Designing a nanobody against Sporolactobacillus thioredoxin

The target thioredoxin: MKAIESVEEFQKVISGPKTVIIKFETTWCPDCKRLNMYVDDIVKDFKFEWFSADRDKFPDLGKDYQVLGIPSLLAFKNGKKTAHLRADDQSPEEIRDYLKTIDA

The starting nanobody (VHH): EVQLVESGGGLVQAGGSLGLSCSASGLTISTARMGWYRQAPGKQREFVARILITGSIYYADTVKGRFTISRDNAKNTVYLQMNSLKPEDTAVYYCSSEDILGNEYWGQGTLVTVSS

The two are predicted to dock like this:
Amino acid sequence: MKAIESVEEFQKVISGPKTVIIKFETTWCPDCKRLNMYVDDIVKDFKFEWFSADRDKFPDLGKDYQVLGIPSLLAFKNGKKTAHLRADDQSPEEIRDYLKTIDA
Amino acid sequence: EVQLVESGGGLVQAGGSLGLSCSASGLTISTARMGWYRQAPGKQREFVARILITGSIYYADTVKGRFTISRDNAKNTVYLQMNSLKPEDTAVYYCSSEDILGNEYWGQGTLVTVSS
């Protein structure tokens, strides 16, 4: 999963016509480490583009999109947030059910 | 304005049953992830049950087989049927919602006391 390296890159990747999933996380977060143990299997099952964003590196992005917990999975299409899941207490099955509600 | 109002709490003997309701206004419950959480005195709030937009249902291990979450979209109301109650189930029970855009709303809670 490619990490977002700048705010400009973030704006570019969310602006496209296809849905992008942004995984907001930090490197120290235990819940983020737990998600990362199985997230690759989930990614393979869906036809989204996926990026990660470090909330500590990009605190203004977290604020602007109301990322109050980590990890969080936000969907974007045409520059707009279309879905938002706070994933810290979600099972792999719950995350898959969330992704099923999102249009590609 | 979104409001969630819980009702149905009270005192019940161990082994008994109690039904909780959460009436919603200002949102359509079929478009949100709806849930029940509880907080016992001196403890952190904990997950009890959740019903997703897809209709999928999830329970905490401590309540599986005893509690049932359901919703009535026509009444815009979520329910929690609690059976085989134990003193450990004593807590304030909160209704929660999270819409597809991640906005969270909470009720004020309803107290459930299970006596031995």
């Amino acid at each position: 999963m490619k990490a977002i390296e700048s705010v400009e890159e973030f704006q570019k990747v969310i602006s496209g016509p296809k849905t992008v999933i942004i995984k907001f996380e930090t490197t120290w977060c235990p819940d983020c480490k737990r998600l990362n143990m199985y997230v690759d299997d989930i990614v393979k099952d869906f036809k989204f583009e996926w990026f990660s964003a470090d909330r500590d590196k990009f605190p203004d992005l977290g604020k602007d999109y109301q990322v109050l917990g980590i990890p969080s999975l936000l969907a974007f299409k045409n520059g707009k947030k279309t879905a938002h899941l706070r994933a810290d207490d979600q099972s792999p099955e719950e995350i898959r059910d969330y992704l099923k509600t999102i249009d590609a | 304005e979104v409001q969630l109002v819980e009702s149905g709490g009270g005192l019940v003997q161990a082994g008994g049953s109690l039904g909780l309701s959460c009436s919603a206004s200002g949102l359509t419950i079929s478009t949100a992830r709806m849930g029940w959480y509880r907080q016992a005195p001196g403890k952190q709030r904990e997950f009890v049950a959740r019903i997703l937009i897809t209709g999928s249902i999830y329970y905490a291990d401590t309540v599986k087989g005893r509690f049932t979450i359901s919703r009535d979209n026509a009444k815009n109301t979520v329910y929690l049927q609690m059976n085989s109650l134990k003193p450990e189930d004593t807590a304030v029970y909160y209704c929660s919602s999270e819409d597809i855009l991640g906005n969270e709303y909470w009720g004020q809670g309803t107290l459930v006391t299970v006596s031995s």

The site runs along the target's strand from Lys81 to Arg86, through a loop carrying Asp89 and Gln90, and onto a helix bearing the acidic Glu93, Glu94 and Asp97. Numbering is sequential along each chain and follows no antibody scheme. All structures and binding effects here are computed, not measured, and may be mistaken.

1. What happens with L52Y, where the binder's CDR2 residue Leu52 rests against the target's Asp97? The candidate underperforms the starting design in silico. It has no reliable pose, so any explanation is tentative, but a rigid aromatic ring may fit poorly beside the helix.

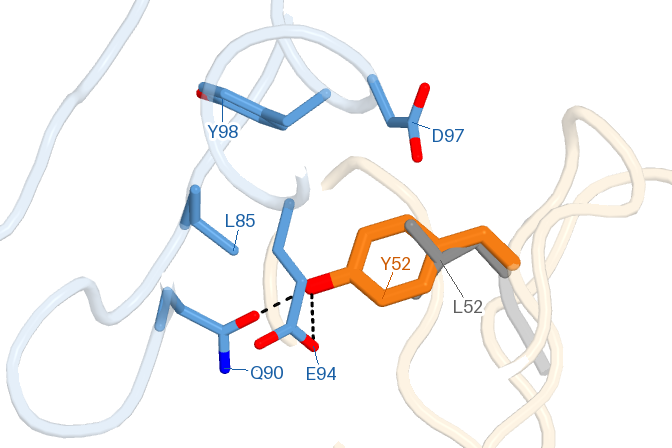
L52Y, with the old side chain in gray, the new one in orange and target residues, including Glu94 and Asp97, in blue. In every panel, a dashed line is a polar contact in that particular model; a bond that most other predictions lack is treated as absent in the text.

2. How does T54F fare, given that Thr54 in CDR2 only grazes the target's Asp97 and Thr101? The replacement is predicted to be damaging, and the binder cannot be placed with confidence. A large nonpolar ring may be a poor substitute for a hydroxyl beside these polar residues.

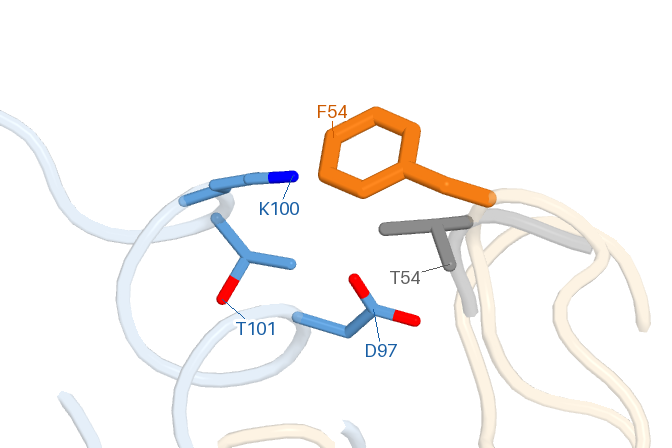
T54F with target residues Asp97, Lys100 and Thr101.

3. What about T54V, which changes the same lightly touching threonine to a residue of similar shape? This candidate also underperforms in silico, with an uncertain pose. Since valine essentially swaps the hydroxyl for a methyl group, lost polarity explains the two results better than bulk alone.

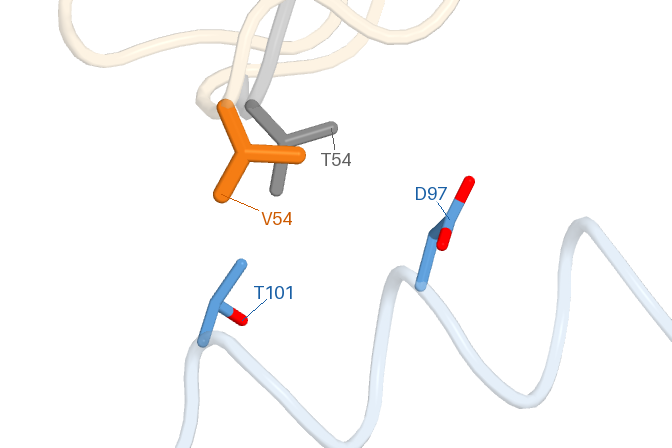
T54V with target residues Asp97 and Thr101.

4. What does G102P do in CDR3, where Gly102 brushes the target's His84? It is predicted to be severely damaging, and no dependable pose emerges. Proline restricts the backbone and lacks an amide hydrogen, so it may distort the loop where the binder's Ile100 and Leu101 hydrogen-bond to the target strand.

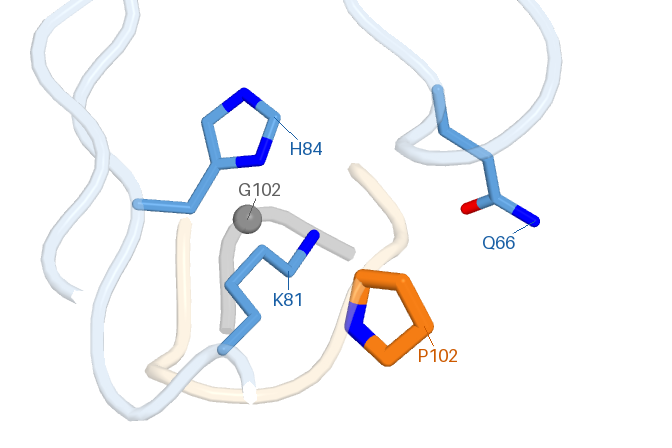
G102P laid onto the earlier design's pose, with target residues Gln66, Lys81 and His84.

5. What follows from R50H, given that Arg50 in CDR2 forms salt bridges with the target's Asp89 and Glu94? The candidate underperforms in silico, leaving the binder's placement unresolved. Histidine is shorter and mostly uncharged at neutral pH, so it probably cannot hold both carboxylates.

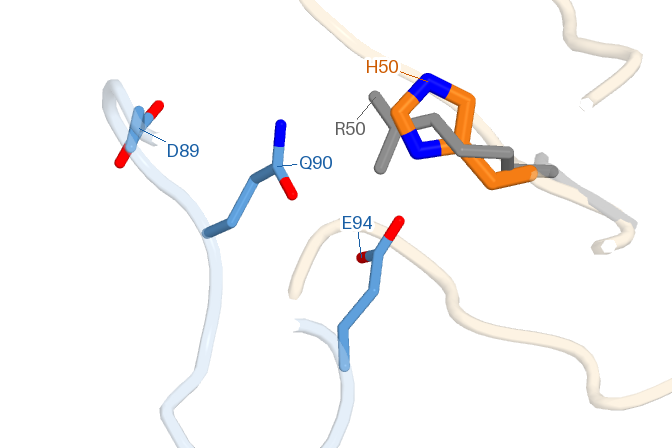
R50H with target residues Asp89, Gln90 and Glu94.

6. How about R33Q in CDR1, where Arg33 hydrogen-bonds to the backbone of the target's His84 and lies against its Leu85? The candidate underperforms by a wide margin in silico and has no trustworthy pose. Glutamine can still donate hydrogen bonds, which suggests that arginine's reach or charge matters here.

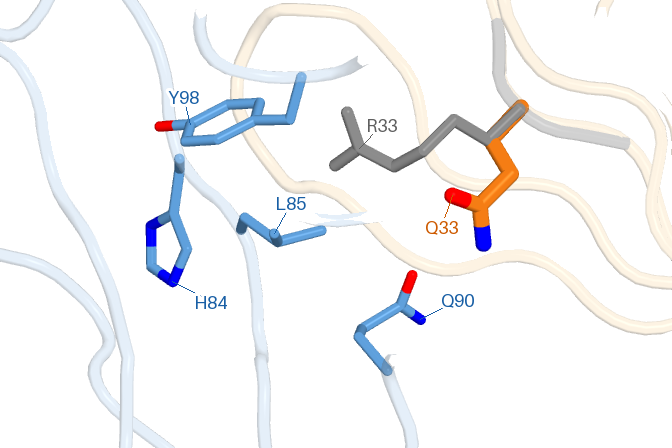
R33Q laid onto the earlier design's pose, with target residues His84, Leu85, Gln90 and Tyr98.

7. What is the effect of L52M on the CDR2 leucine that contacts the target's Asp97? It is predicted to be tolerated, with no clear gain, so the starting design remains the best so far. Methionine lies against both Glu94 and Asp97 of the target, and its flexible chain probably adapts to the space leucine fills.

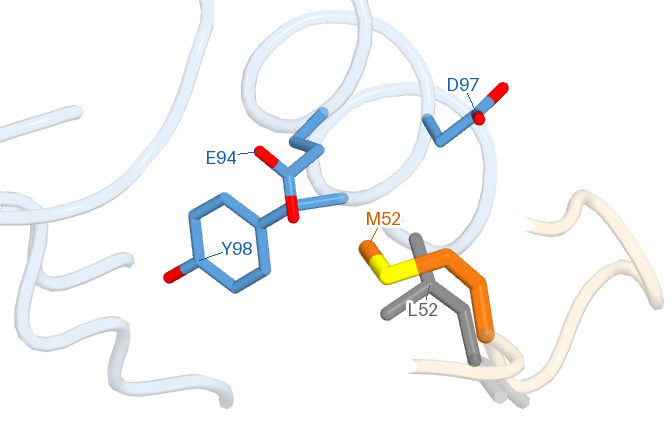
L52M with target residues Glu94, Asp97 and Tyr98.

8. What comes of E98M in CDR3, where the binder's Glu98 has only glancing contact with the target's His84, Leu85 and Arg86? The candidate outperforms the starting design in silico and is carried forward. Met98 settles against the target's Leu85. The binder's Arg33 trades its hydrogen bond to the His84 backbone for one to the target's Gln90, and framework residue Tyr37 gains one to the target's Asp89. The benefit could come from the new packing or from removing a negative charge near an acidic surface.

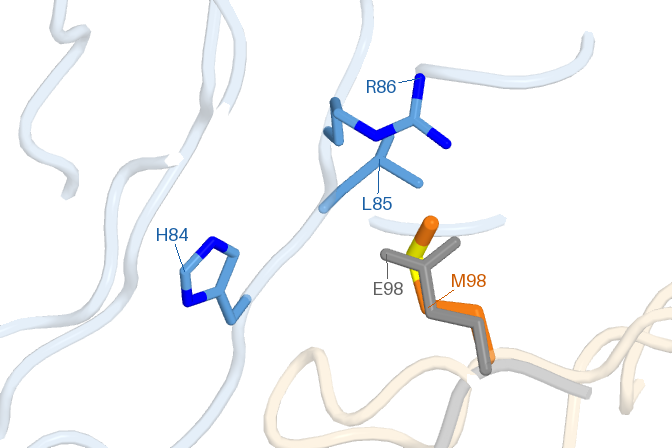
E98M with target residues His84, Leu85 and Arg86.

9. With Met98 in the binder, how does L52Y fare at the leucine touching the target's Asp97? Against the best design so far, it is predicted to be very damaging. The pose is again unreliable, and the CDR3 change has apparently done nothing to accommodate the ring.

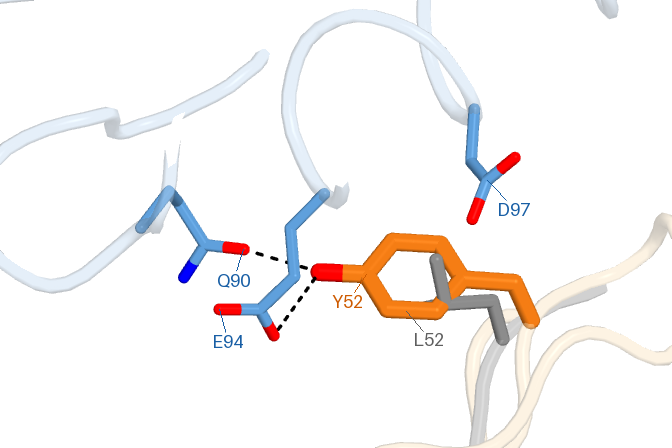
L52Y in the Met98 design, with target residues Gln90, Glu94 and Asp97.

10. What does R33S do, now that the binder's Arg33 leans on the target's Leu85 and hydrogen-bonds to its Gln90? In silico the candidate falls far short of the best design so far, without a convincing pose. Serine, like glutamine, is shorter and neutral, reinforcing the inference that this position needs length, positive charge or both.

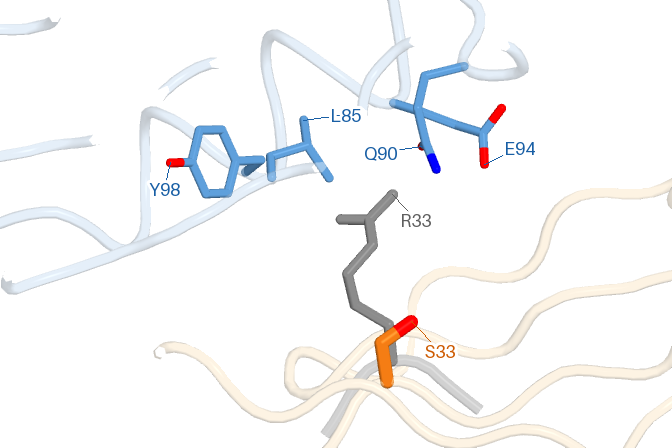
R33S with target residues Leu85, Gln90, Glu94 and Tyr98.

11. What happens when M98A trims the binder's methionine that sits against the target's Leu85? The replacement is predicted to be advantageous, giving a new best design so far. Ala98 makes no lasting target contact, so methionine's packing appears dispensable. The gains at this position more likely reflect losing glutamate's charge, with alanine perhaps also leaving its neighbours more room.

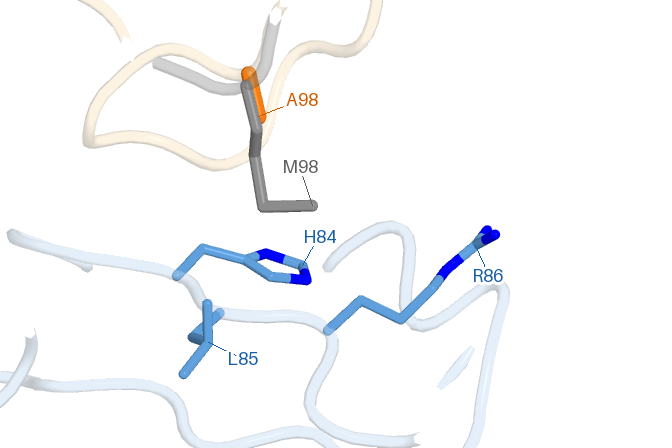
M98A with target residues His84, Leu85 and Arg86.

12. How does I53P behave in CDR2, where Ile53 has no persistent contact with the target? This candidate outperforms the best design so far in silico and takes its place. Pro53 stays clear of the target too, so contacts do not explain the result. Proline may steady the loop in a useful shape.

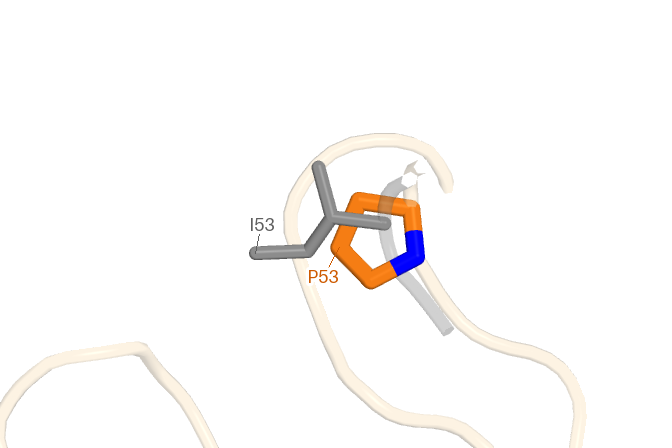
I53P, with no target residue close enough to be drawn.

13. With Pro53 and Ala98 in the binder, what does L52Y do at the leucine beside the target's Asp97? It underperforms heavily in silico. Tyr52 hydrogen-bonds to the target's Gln90 and Glu94 and presses against Glu94. Meanwhile the binder's Arg33 loses its packing on Leu85, its hydrogen bond to Gln90 and a salt bridge it had acquired with Glu94. Tyrosine seems to displace a more valuable residue, which might also explain its earlier results.

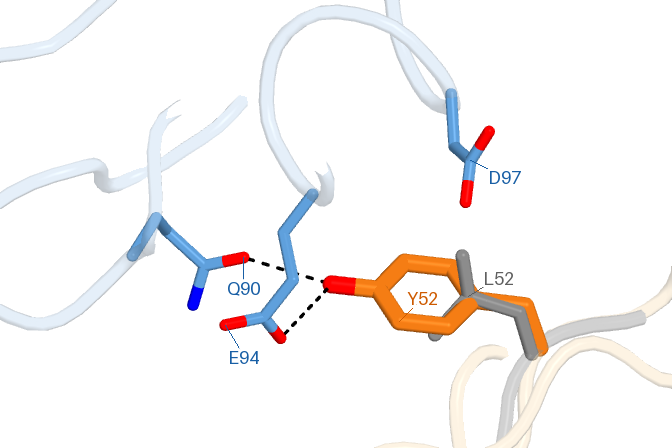
L52Y in the Pro53 and Ala98 design, with target residues Gln90, Glu94 and Asp97.

14. What about S56K in CDR2, where Ser56, originally hydrogen-bonded to the target's Asp97, now only skims it? The replacement is predicted to be tolerated but brings no clear advantage, and serine is kept. Lys56 lies along Asp97 and forms a salt bridge with it. The costs of shedding water and ordering a flexible side chain may offset that attraction.

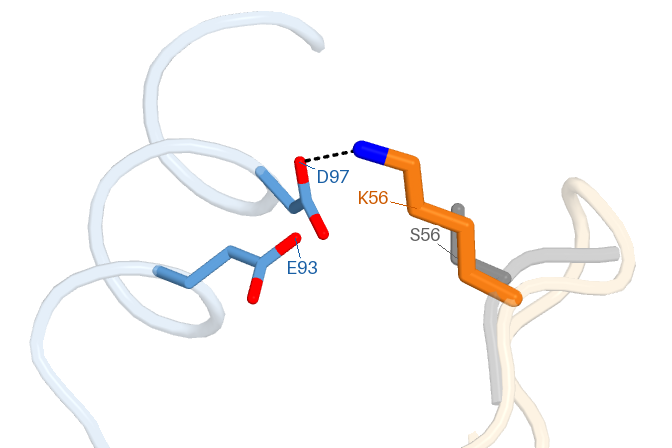
S56K with target residues Glu93 and Asp97.

15. What results from Y58W, where Tyr58 in CDR2 covers the target's Glu93 and Glu94 and hydrogen-bonds to its Asp97? The prediction is that it is highly damaging. Trp58 contacts the target's Ser91, Glu93 and Glu94 but makes no hydrogen bond to Asp97. Elsewhere, the binder's Leu52 reaches Glu94, its Thr54 hydrogen-bonds to Asp97, and its Ile100 meets the target's Tyr98. These additions apparently cannot make up for the missing hydroxyl or a shifted fit.

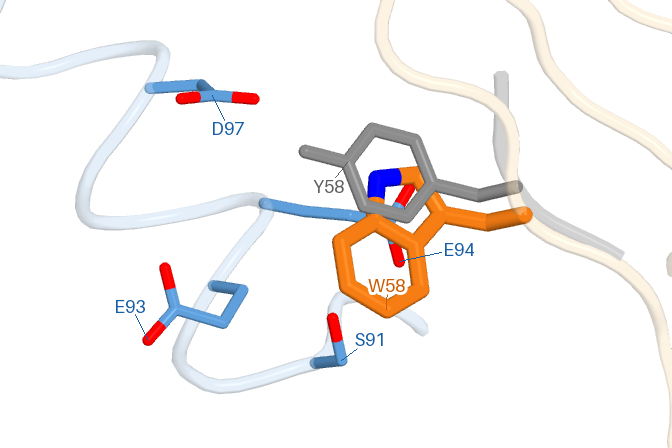
Y58W with target residues Ser91, Glu93, Glu94 and Asp97.

16. How does I100Q fare in CDR3, where Ile100 rests on the target's Ala83 and forms a backbone-to-backbone hydrogen bond with its His84? The candidate performs about as well in silico as the best design so far and is not carried forward. Gln100 keeps both interactions and adds a hydrogen bond to the target's Thr101. The backbone probably matters more here than the choice between these side chains.

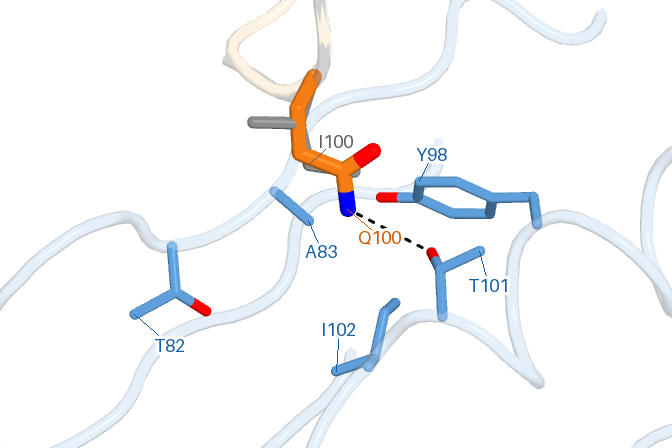
I100Q with target residues Thr82, Ala83, Tyr98 and Thr101.

The best design overall is candidate 12, which differs from the start by I53P and E98A. It far outperforms the start in silico, although confidence in its predicted interface is only moderate.

Its sequence: EVQLVESGGGLVQAGGSLGLSCSASGLTISTARMGWYRQAPGKQREFVARILPTGSIYYADTVKGRFTISRDNAKNTVYLQMNSLKPEDTAVYYCSSADILGNEYWGQGTLVTVSS

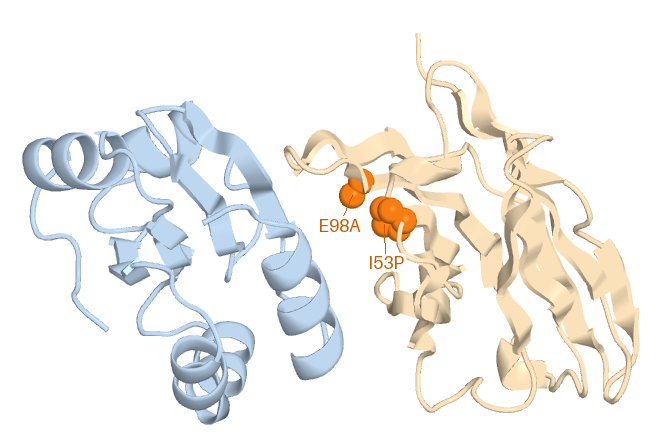
The final complex, with the target in pale blue, the binder in pale orange and the side chains changed from the start as orange spheres.

For this target, the predictions favor long, positive side chains facing the acidic loop and helix. The binder's Arg33 engages the target's Leu85, Gln90 and Glu94, while its Arg50 engages Asp89, Gln90 and Glu94. Binder position 58 prefers tyrosine, which combines a ring against Glu93 and Glu94 with a hydroxyl for Asp97. Position 52 suits leucine or methionine, and position 54 a small polar residue such as threonine.

Along the target's strand, the modelled interface relies on backbone hydrogen bonds from the binder's Ile100 to His84 and from its Leu101 to Lys81, with packing on Ala83 and Thr82. The binder's Tyr37 also hydrogen-bonds to the target's Asp89, and its Glu104 pairs with the target's Arg86, though neither was varied. Without steady target contact, a small neutral residue at binder position 98 and proline at 53 are both favored.

The predictions argue against shortening either arginine, or placing tyrosine at binder position 52, nonpolar residues at 54, tryptophan at 58 or proline at 102. Added contacts alone are a poor guide, especially when they come at the expense of existing ones.